Designing a minibinder for Transposase IS3/IS911

The target is Transposase IS3/IS911 from Deinococcus.

Target sequence: MGKQRKVWSTDVKEAIVLSVLRGDLGVAEAARQHRVNESLIHTWKTQFLEAGRARLAGDRQDPGCHHPGTRE

Starting binder sequence: GPSSAELEARIGAALERILNLMDEVGSFINENAGLVSEEDKRSQRDFVDDFVERFFAMGGSSLENILKFIKEQTKIKEKKYARVKARVAAKKQ

The two are predicted to dock like this:
């Protein structure tokens, strides 16, 4: 499932988005705490949405999860 | 019935709508945390977690059922949000 880059692995992006949606963390606070722009958090929300759509479509699976590796 | 492509587009729009709604409610709760009850805070966390878990478990469901699910959850959240806003407004009086 996810793999990892420095600060913004897929798991970290998801955790931040969910914290904001839950109301546990404000968008401005999340931006400051994680040293990212608010616009990047909105981008991560969109990416979460796109992942949801892709899962439902079923057609766009791909070796983008390759590894030497794989992506993304 | 509508095509798969049309249903997928409608699902995308509905998903964007409920994500924006959850974001709006989460921001409201965060900005008014001292006035929002622990039960209302817990209800939001549970809603978000339940929605994400159930939505991502629907890989085998028909597109029509997925769309219905998202729309029903949106209506539920809209009603809950109105109540939370009213409760907070009453405390500010």
């Amino acid at each position: 499932m996810g793999k990892q880059r420095k600060v913004w692995s897929t798991d970290v992006k998801e955790a931040i988005v969910l914290s904001v949606l839950r109301g546990d963390l404000g968008v401005a606070e999340a931006a400051r705490q994680h040293r990212v722009n608010e616009s990047l958090i909105h981008t991560w929300k969109t990416q979460f949405l796109e992942a949801g759509r892709a899962r439902l479509a079923g057609d766009r699976q791909d070796p983008g999860c390759h590894h030497p590796g794989t992506r993304e | 019935g509508p095509s798969s492509a049309e249903l997928e587009a409608r699902i995308g729009a509905a998903l964007e709508r409920i994500l924006n709604l959850m974001d709006e409610v989460g921001s409201f709760i965060n900005e008014n945390a001292g006035l929002v009850s622990e039960e209302d805070k817990r209800s939001q966390r549970d809603f978000v977690d339940d929605f994400v878990e159930r939505f991502f478990a629907m890989g085998g469901s028909s597109l029509e059922n997925i769309l219905k699910f998202i729309k029903e959850q949106t209506k539920i959240k809209e009603k809950k949000y109105a109540r939370v806003k009213a409760r907070v407004a009453a405390k500010k009086q």

Every structure here is a computed model of binder and target, so all binding outcomes are predictions rather than measurements.

Problem: The starting design is the first running best. What does V48E, in the binder's second helix, do to binding?

Solution: It is predicted to weaken binding greatly and is dropped. Binder Val48 rests against target Leu21 and Arg22, whereas the glutamate variant cannot be placed reliably on the target. A charge is probably costly beside the leucine, even with an arginine nearby.

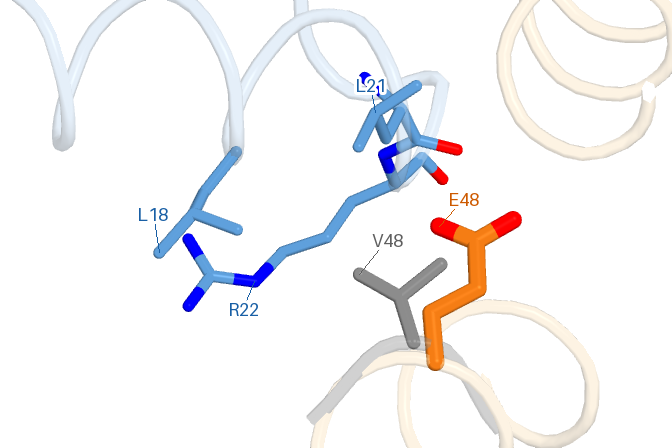
V48E laid onto the earlier design's pose, with the old side chain in gray, the new one in orange, and target Leu18, Leu21 and Arg22 in blue. These views use one predicted model apiece and draw its polar contacts as dashes; only those that persist from model to model count as bonds in the text.

Problem: How does E16W, in the first helix, compare with the running best?

Solution: Predicted binding is about the same, so Glu16 stays. Both side chains touch target Leu49, and binder Leu15 adds a contact with target Arg53. The large ring finds no new partner, which may be why it brings no clear benefit.

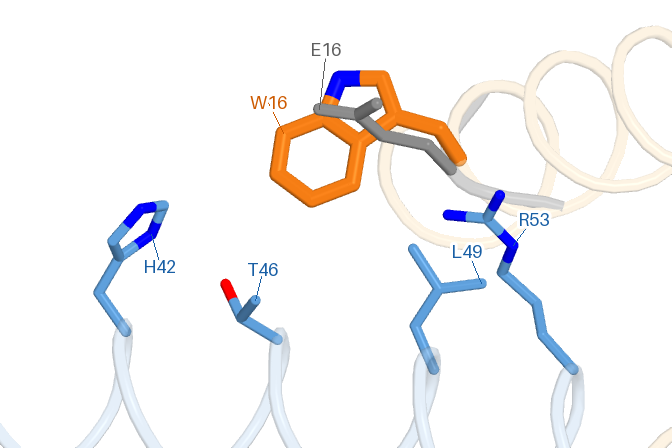
E16W beside target His42, Thr46, Leu49 and Arg53.

Problem: What follows from M22W, also in the first helix?

Solution: A large loss of binding is predicted, and the mutation is discarded. Binder Met22 lies against target Leu21, but with tryptophan the model finds no dependable arrangement. A rigid double ring may not fit where a flexible chain did.

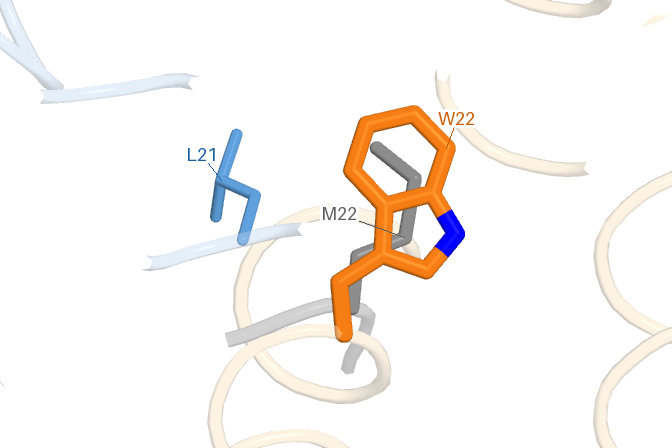
M22W shown with target Leu21.

Problem: E8Q removes a charge early in the first helix. How does the variant fare?

Solution: It leaves predicted binding essentially unchanged and is not adopted. Glutamine touches target Ala57 just as glutamate did, suggesting that this charge matters little. A salt bridge appears between binder Glu16 and target Arg53, without an evident overall gain.

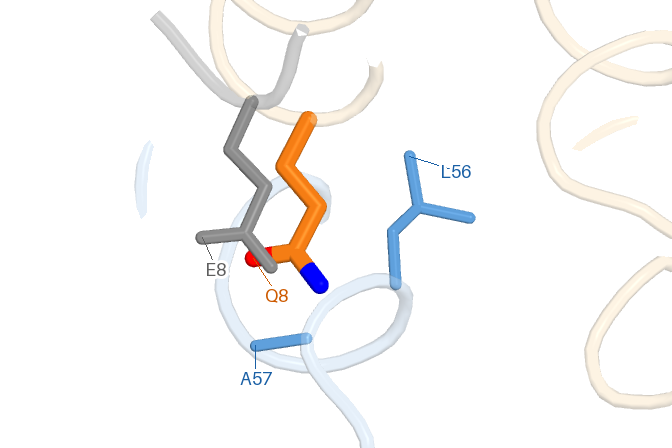
E8Q near target Leu56 and Ala57.

Problem: What is the effect of Q44K in the second helix?

Solution: The mutation is predicted to weaken binding sharply, so Gln44 remains. This glutamine hydrogen-bonds to the backbone of target Leu21 and leans on target Arg22. The lysine variant has no trustworthy placement, perhaps because it disrupts that bond and brings a positive charge toward the arginine.

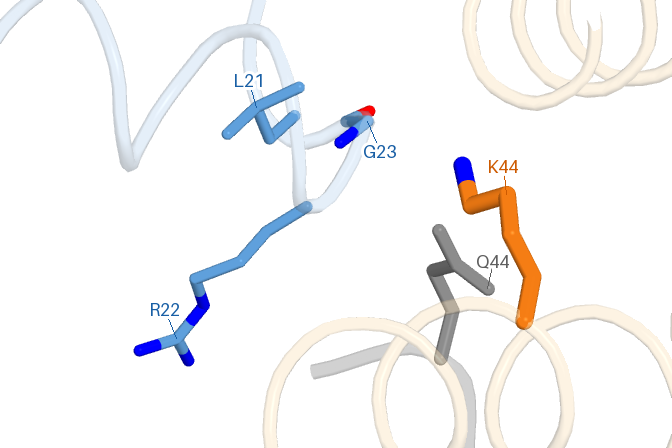
Q44K with target Leu21, Arg22 and Gly23.

Problem: V48W puts a large aromatic side chain in the second helix. What happens?

Solution: Predicted binding falls steeply, and valine stays. No reliable complex emerges to show what replaces its contacts with target Leu21 and Arg22. Tryptophan is largely nonpolar, so its bulk is the likelier difficulty.

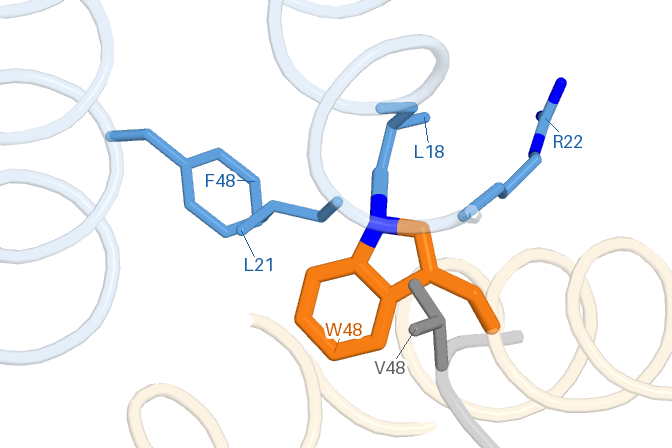
V48W among target Leu18, Leu21, Arg22 and Phe48.

Problem: How does V48F, with a single ring, compare with the running best?

Solution: It too is predicted to weaken binding greatly and is set aside. Again the binder cannot be positioned with confidence. Taken with glutamate and tryptophan, this suggests that the space by target Leu21 and Arg22 suits a side chain that is both small and nonpolar.

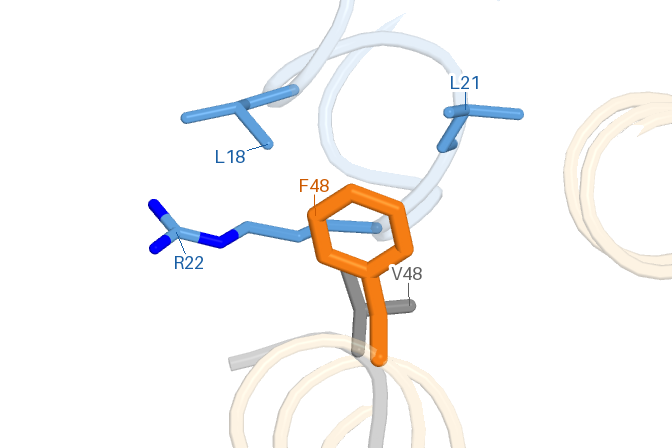
V48F beside target Leu18, Leu21 and Arg22.

Problem: What does E16L + L19F do in the first helix?

Solution: The pair is predicted to strengthen binding and becomes the running best. Binder Leu16 touches target Leu49, as glutamate did. Binder Phe19 keeps the old leucine's contacts with target Phe48 and Leu49 and extends to Leu21 and Lys45. Elsewhere, binder Leu15 and Leu63 meet target Arg53 and Arg60 respectively, while binder Phe56 leaves target Phe48. The ring's wider coverage is a plausible cause, but this variant alone cannot separate the mutations.

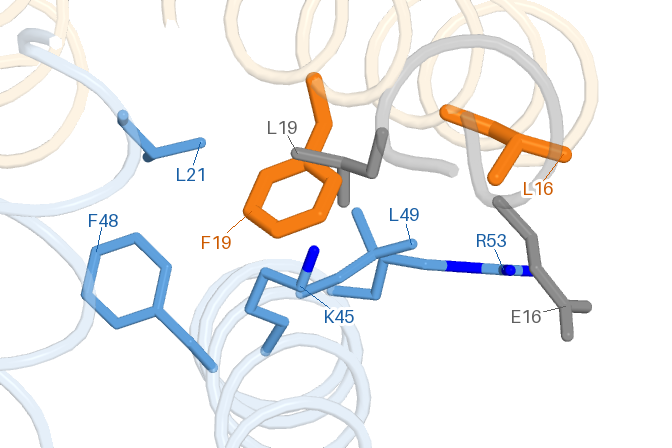
E16L + L19F with target Leu21, Lys45, Phe48, Leu49 and Arg53.

Problem: How does this design respond to R45L + F56W in the second helix?

Solution: Binding is predicted to weaken, and neither mutation is kept. Binder Leu45 still touches target Arg22 but lacks the arginine's salt bridge to target Asp24. Binder Trp56 retains target Gly52 and Arg55 and adds Ala51, while binder Leu63 loses target Arg60. The missing salt bridge may outweigh the added packing, though either mutation could be responsible.

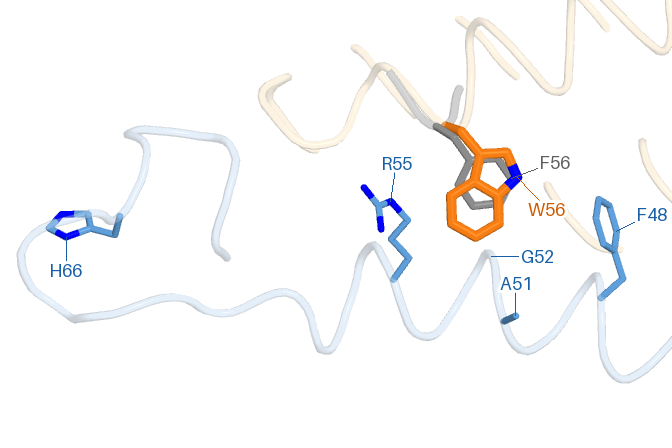
F56W near target Phe48, Ala51, Gly52 and Arg55.

Problem: L16E restores the original glutamate while keeping Phe19. What is the result?

Solution: The reversal is predicted to strengthen binding, giving a new running best that differs from the start only by L19F. That mutation therefore earns the credit for the earlier gain. Either residue at binder position 16 touches target Leu49, and binder Ile11 regains contact with target Leu56. The local contacts do not explain the preference for glutamate, but neither leucine nor tryptophan suggests a need for more nonpolar surface here.

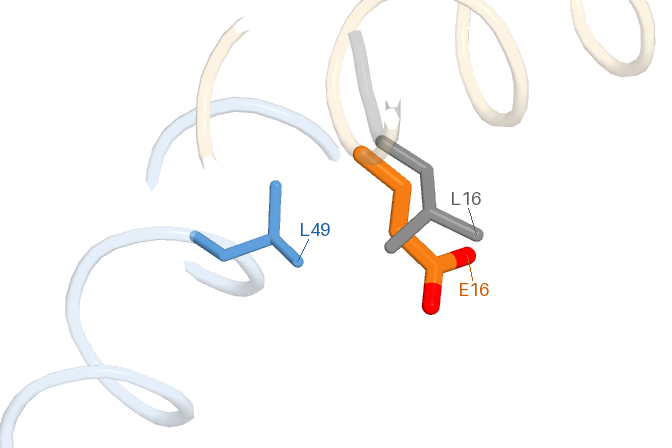
L16E beside target Leu49.

Problem: What happens when F19I replaces the ring with a branched chain?

Solution: Predicted binding becomes much weaker, so Phe19 is retained. Isoleucine holds on to target Phe48 and Leu49 but no longer reaches Leu21 or Lys45. Binder Met22 and Phe56 pick up target Leu21 and Phe48 respectively, apparently without compensating. The ring's span across this patch seems to be what matters.

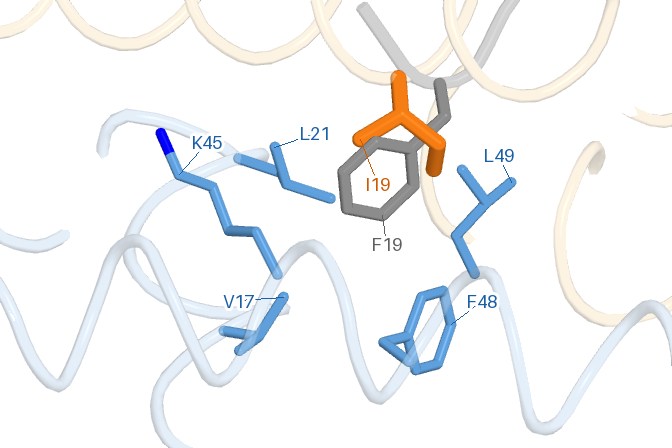
F19I with target Leu21, Lys45, Phe48 and Leu49.

Problem: D23L makes a charged position in the first helix nonpolar. How does binding respond?

Solution: It is predicted to weaken, and Asp23 stays. Leucine keeps the contact with target Leu21 and finds Ile41, but gives up the salt bridge to target Lys45. The binder also shifts: its Glu16 now pairs with that lysine, its Phe19 meets target Val17, and both leave target Leu49. The aspartate may help hold the helix in register.

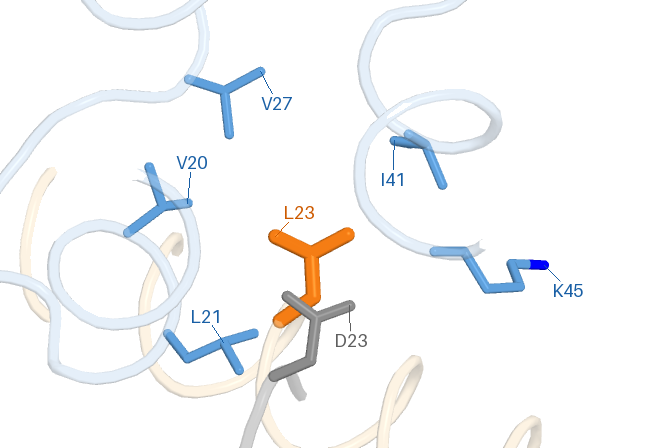
D23L among target Val20, Leu21, Val27, Ile41 and Lys45.

Problem: What does the combination F19L + D23L do?

Solution: Weaker binding is predicted, leaving the running best in place. Binder Leu19 touches target Lys45, Phe48 and Leu49 but misses Leu21. Binder Leu23 loses the salt bridge and only grazes its target neighbors, and binder Ile11 parts from target Leu56. Both mutated positions give up contacts, so the cost cannot be assigned to just one.

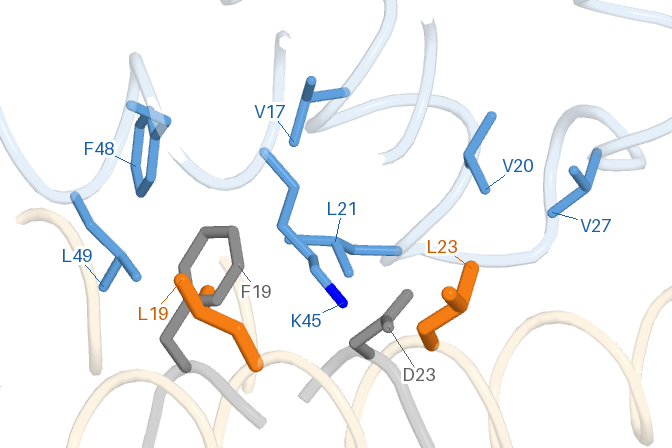
F19L + D23L near target Val20, Leu21, Val27, Lys45, Phe48 and Leu49.

Problem: How does R45W, in the second helix, affect the running best?

Solution: It is predicted to weaken binding severely and is rejected. Tryptophan still lies against target Arg22 and Asp24, and even hydrogen-bonds to the aspartate. A neutral hydrogen bond appears to be a poor substitute for the salt bridge made by binder Arg45.

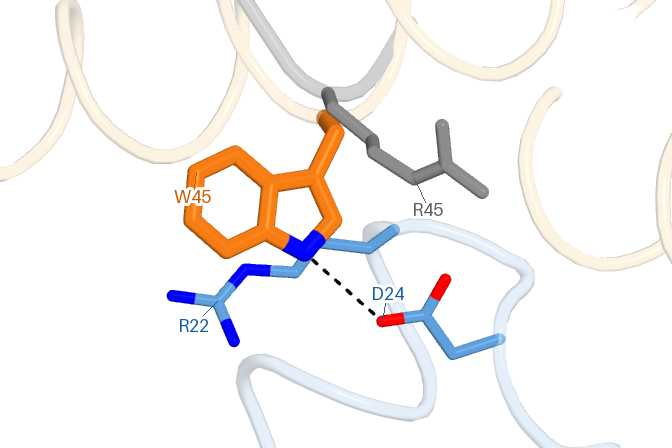
R45W with target Arg22 and Asp24.

Problem: What comes of M22E in the first helix?

Solution: The prediction is for far weaker binding, so Met22 remains. Both side chains only brush target Leu21, and the contacts do not explain the loss. Since tryptophan also fared badly, the position may need a nonpolar residue of moderate size.

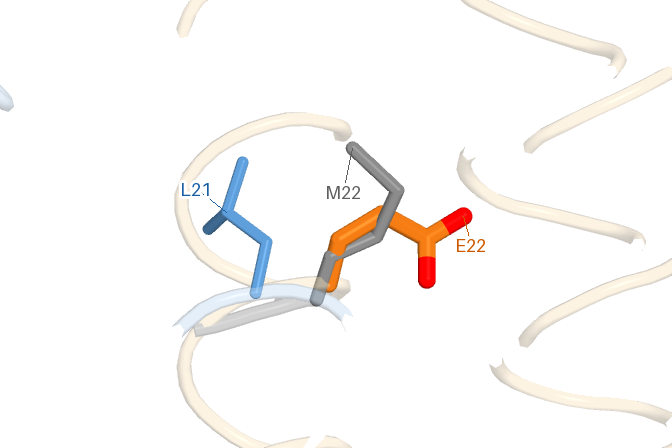
M22E beside target Leu21.

Problem: F56Y adds a hydroxyl to a ring in the second helix. What is the outcome?

Solution: The mutation is predicted to strengthen binding and joins L19F in the running best. Like phenylalanine, binder Tyr56 rests on target Arg55 and hydrogen-bonds to it through the binder's backbone, although the contact with target Gly52 disappears. No new contact accounts for the gain. A more polar ring may simply suit the surroundings of an arginine.

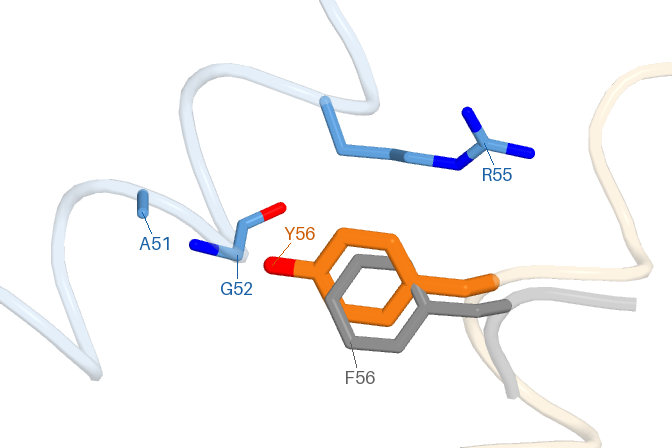
F56Y near target Ala51, Gly52 and Arg55.

Problem: How does the design fare with D23Y in the first helix?

Solution: Predicted binding drops markedly, and the variant is discarded. Tyrosine reaches target Val20, Val27 and His42 but abandons the aspartate's contact with target Leu21 and its salt bridge to Lys45. Binder Leu15 also loses target Arg53. As with leucine here, new packing does not seem to repay the loss of the charge pair.

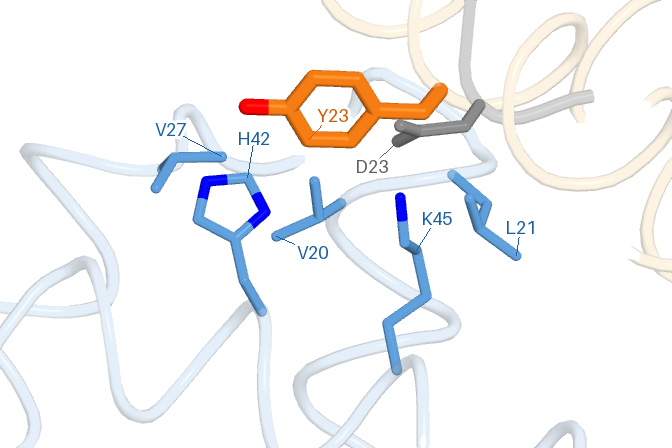
D23Y with target Val20, Leu21, Val27, His42 and Lys45.

Problem: What does V48L + Y56E do in the second helix?

Solution: Together they are predicted to weaken binding greatly, and neither is carried forward. Binder Leu48 keeps target Leu21 and Arg22 and adds Leu18, but binder Val52 loses target Phe48. Binder Glu56 still touches target Arg55, yet lacks the backbone hydrogen bond and sits near the negative charge of target Glu14. Crowding, repulsion or both could be at work.

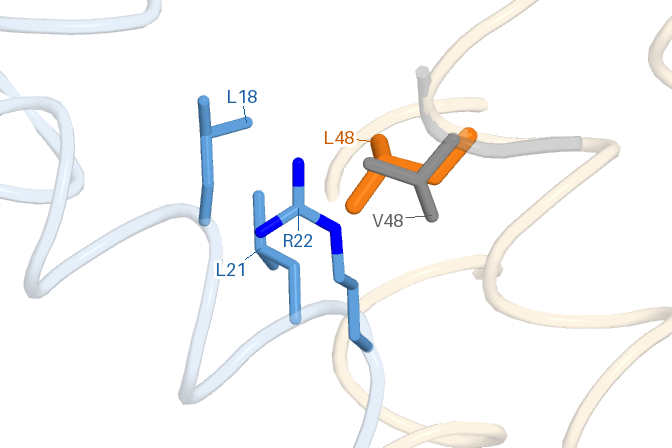
V48L beside target Leu18, Leu21 and Arg22.

Problem: What is the effect of R45N, which places a neutral polar residue in the second helix?

Solution: Much weaker binding is predicted, so Arg45 stays. Asparagine touches target Arg22 but loses both the packing and the salt bridge with target Asp24. Every replacement tried here removes that charge pair and appears in a poorer variant, which points to a need for a long, positive side chain.

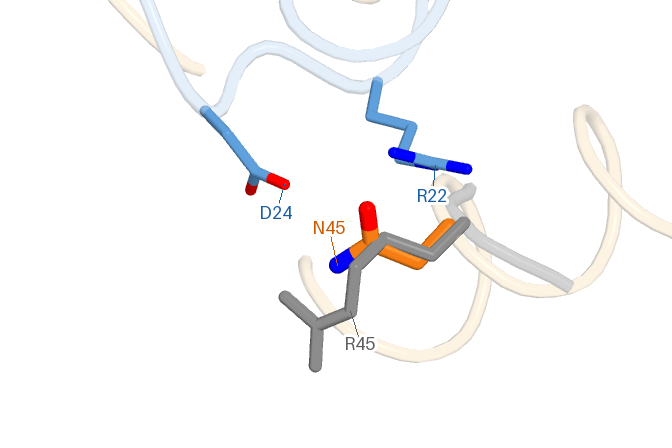
R45N with target Arg22 and Asp24.

The best design overall is the starting binder with L19F + F56Y. It is predicted to bind much more strongly than the start, and its interface is modeled with confidence.

Final binder sequence: GPSSAELEARIGAALERIFNLMDEVGSFINENAGLVSEEDKRSQRDFVDDFVERFYAMGGSSLENILKFIKEQTKIKEKKYARVKARVAAKKQ

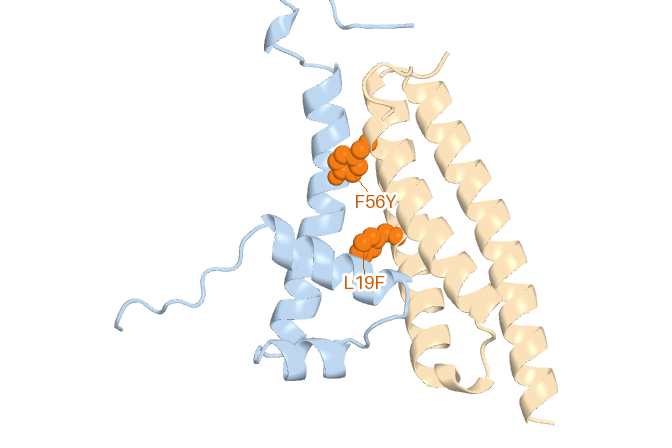
The final complex, with the target in pale blue, the binder in pale orange, and the L19F and F56Y side chains as orange spheres.

For this target, the predictions favor a closely fitted nonpolar center supported by specific polar contacts. Binder position 19 does best with a phenylalanine spanning target Leu21, Lys45, Phe48 and Leu49, while position 48 favors a compact valine against target Leu21 and Arg22. Tyrosine is preferred at binder position 56, beside target Arg55. Binder Ile11, Leu15, Val52, Phe55 and Ile66 supply further packing, though they were not varied.

Among the polar contacts, the predictions favor binder Asp23 paired with target Lys45, binder Arg45 paired with target Asp24, and binder Gln44 bonded to the backbone of target Leu21. The final model also pairs binder Glu16 with target Arg53 and the untested binder Asp49 with target Arg22. The predictions argue against bulky rings or negative charge at binder positions 22 and 48, lysine at 44, leucine at 16, and trading the salt bridges at 23 and 45 for extra nonpolar surface.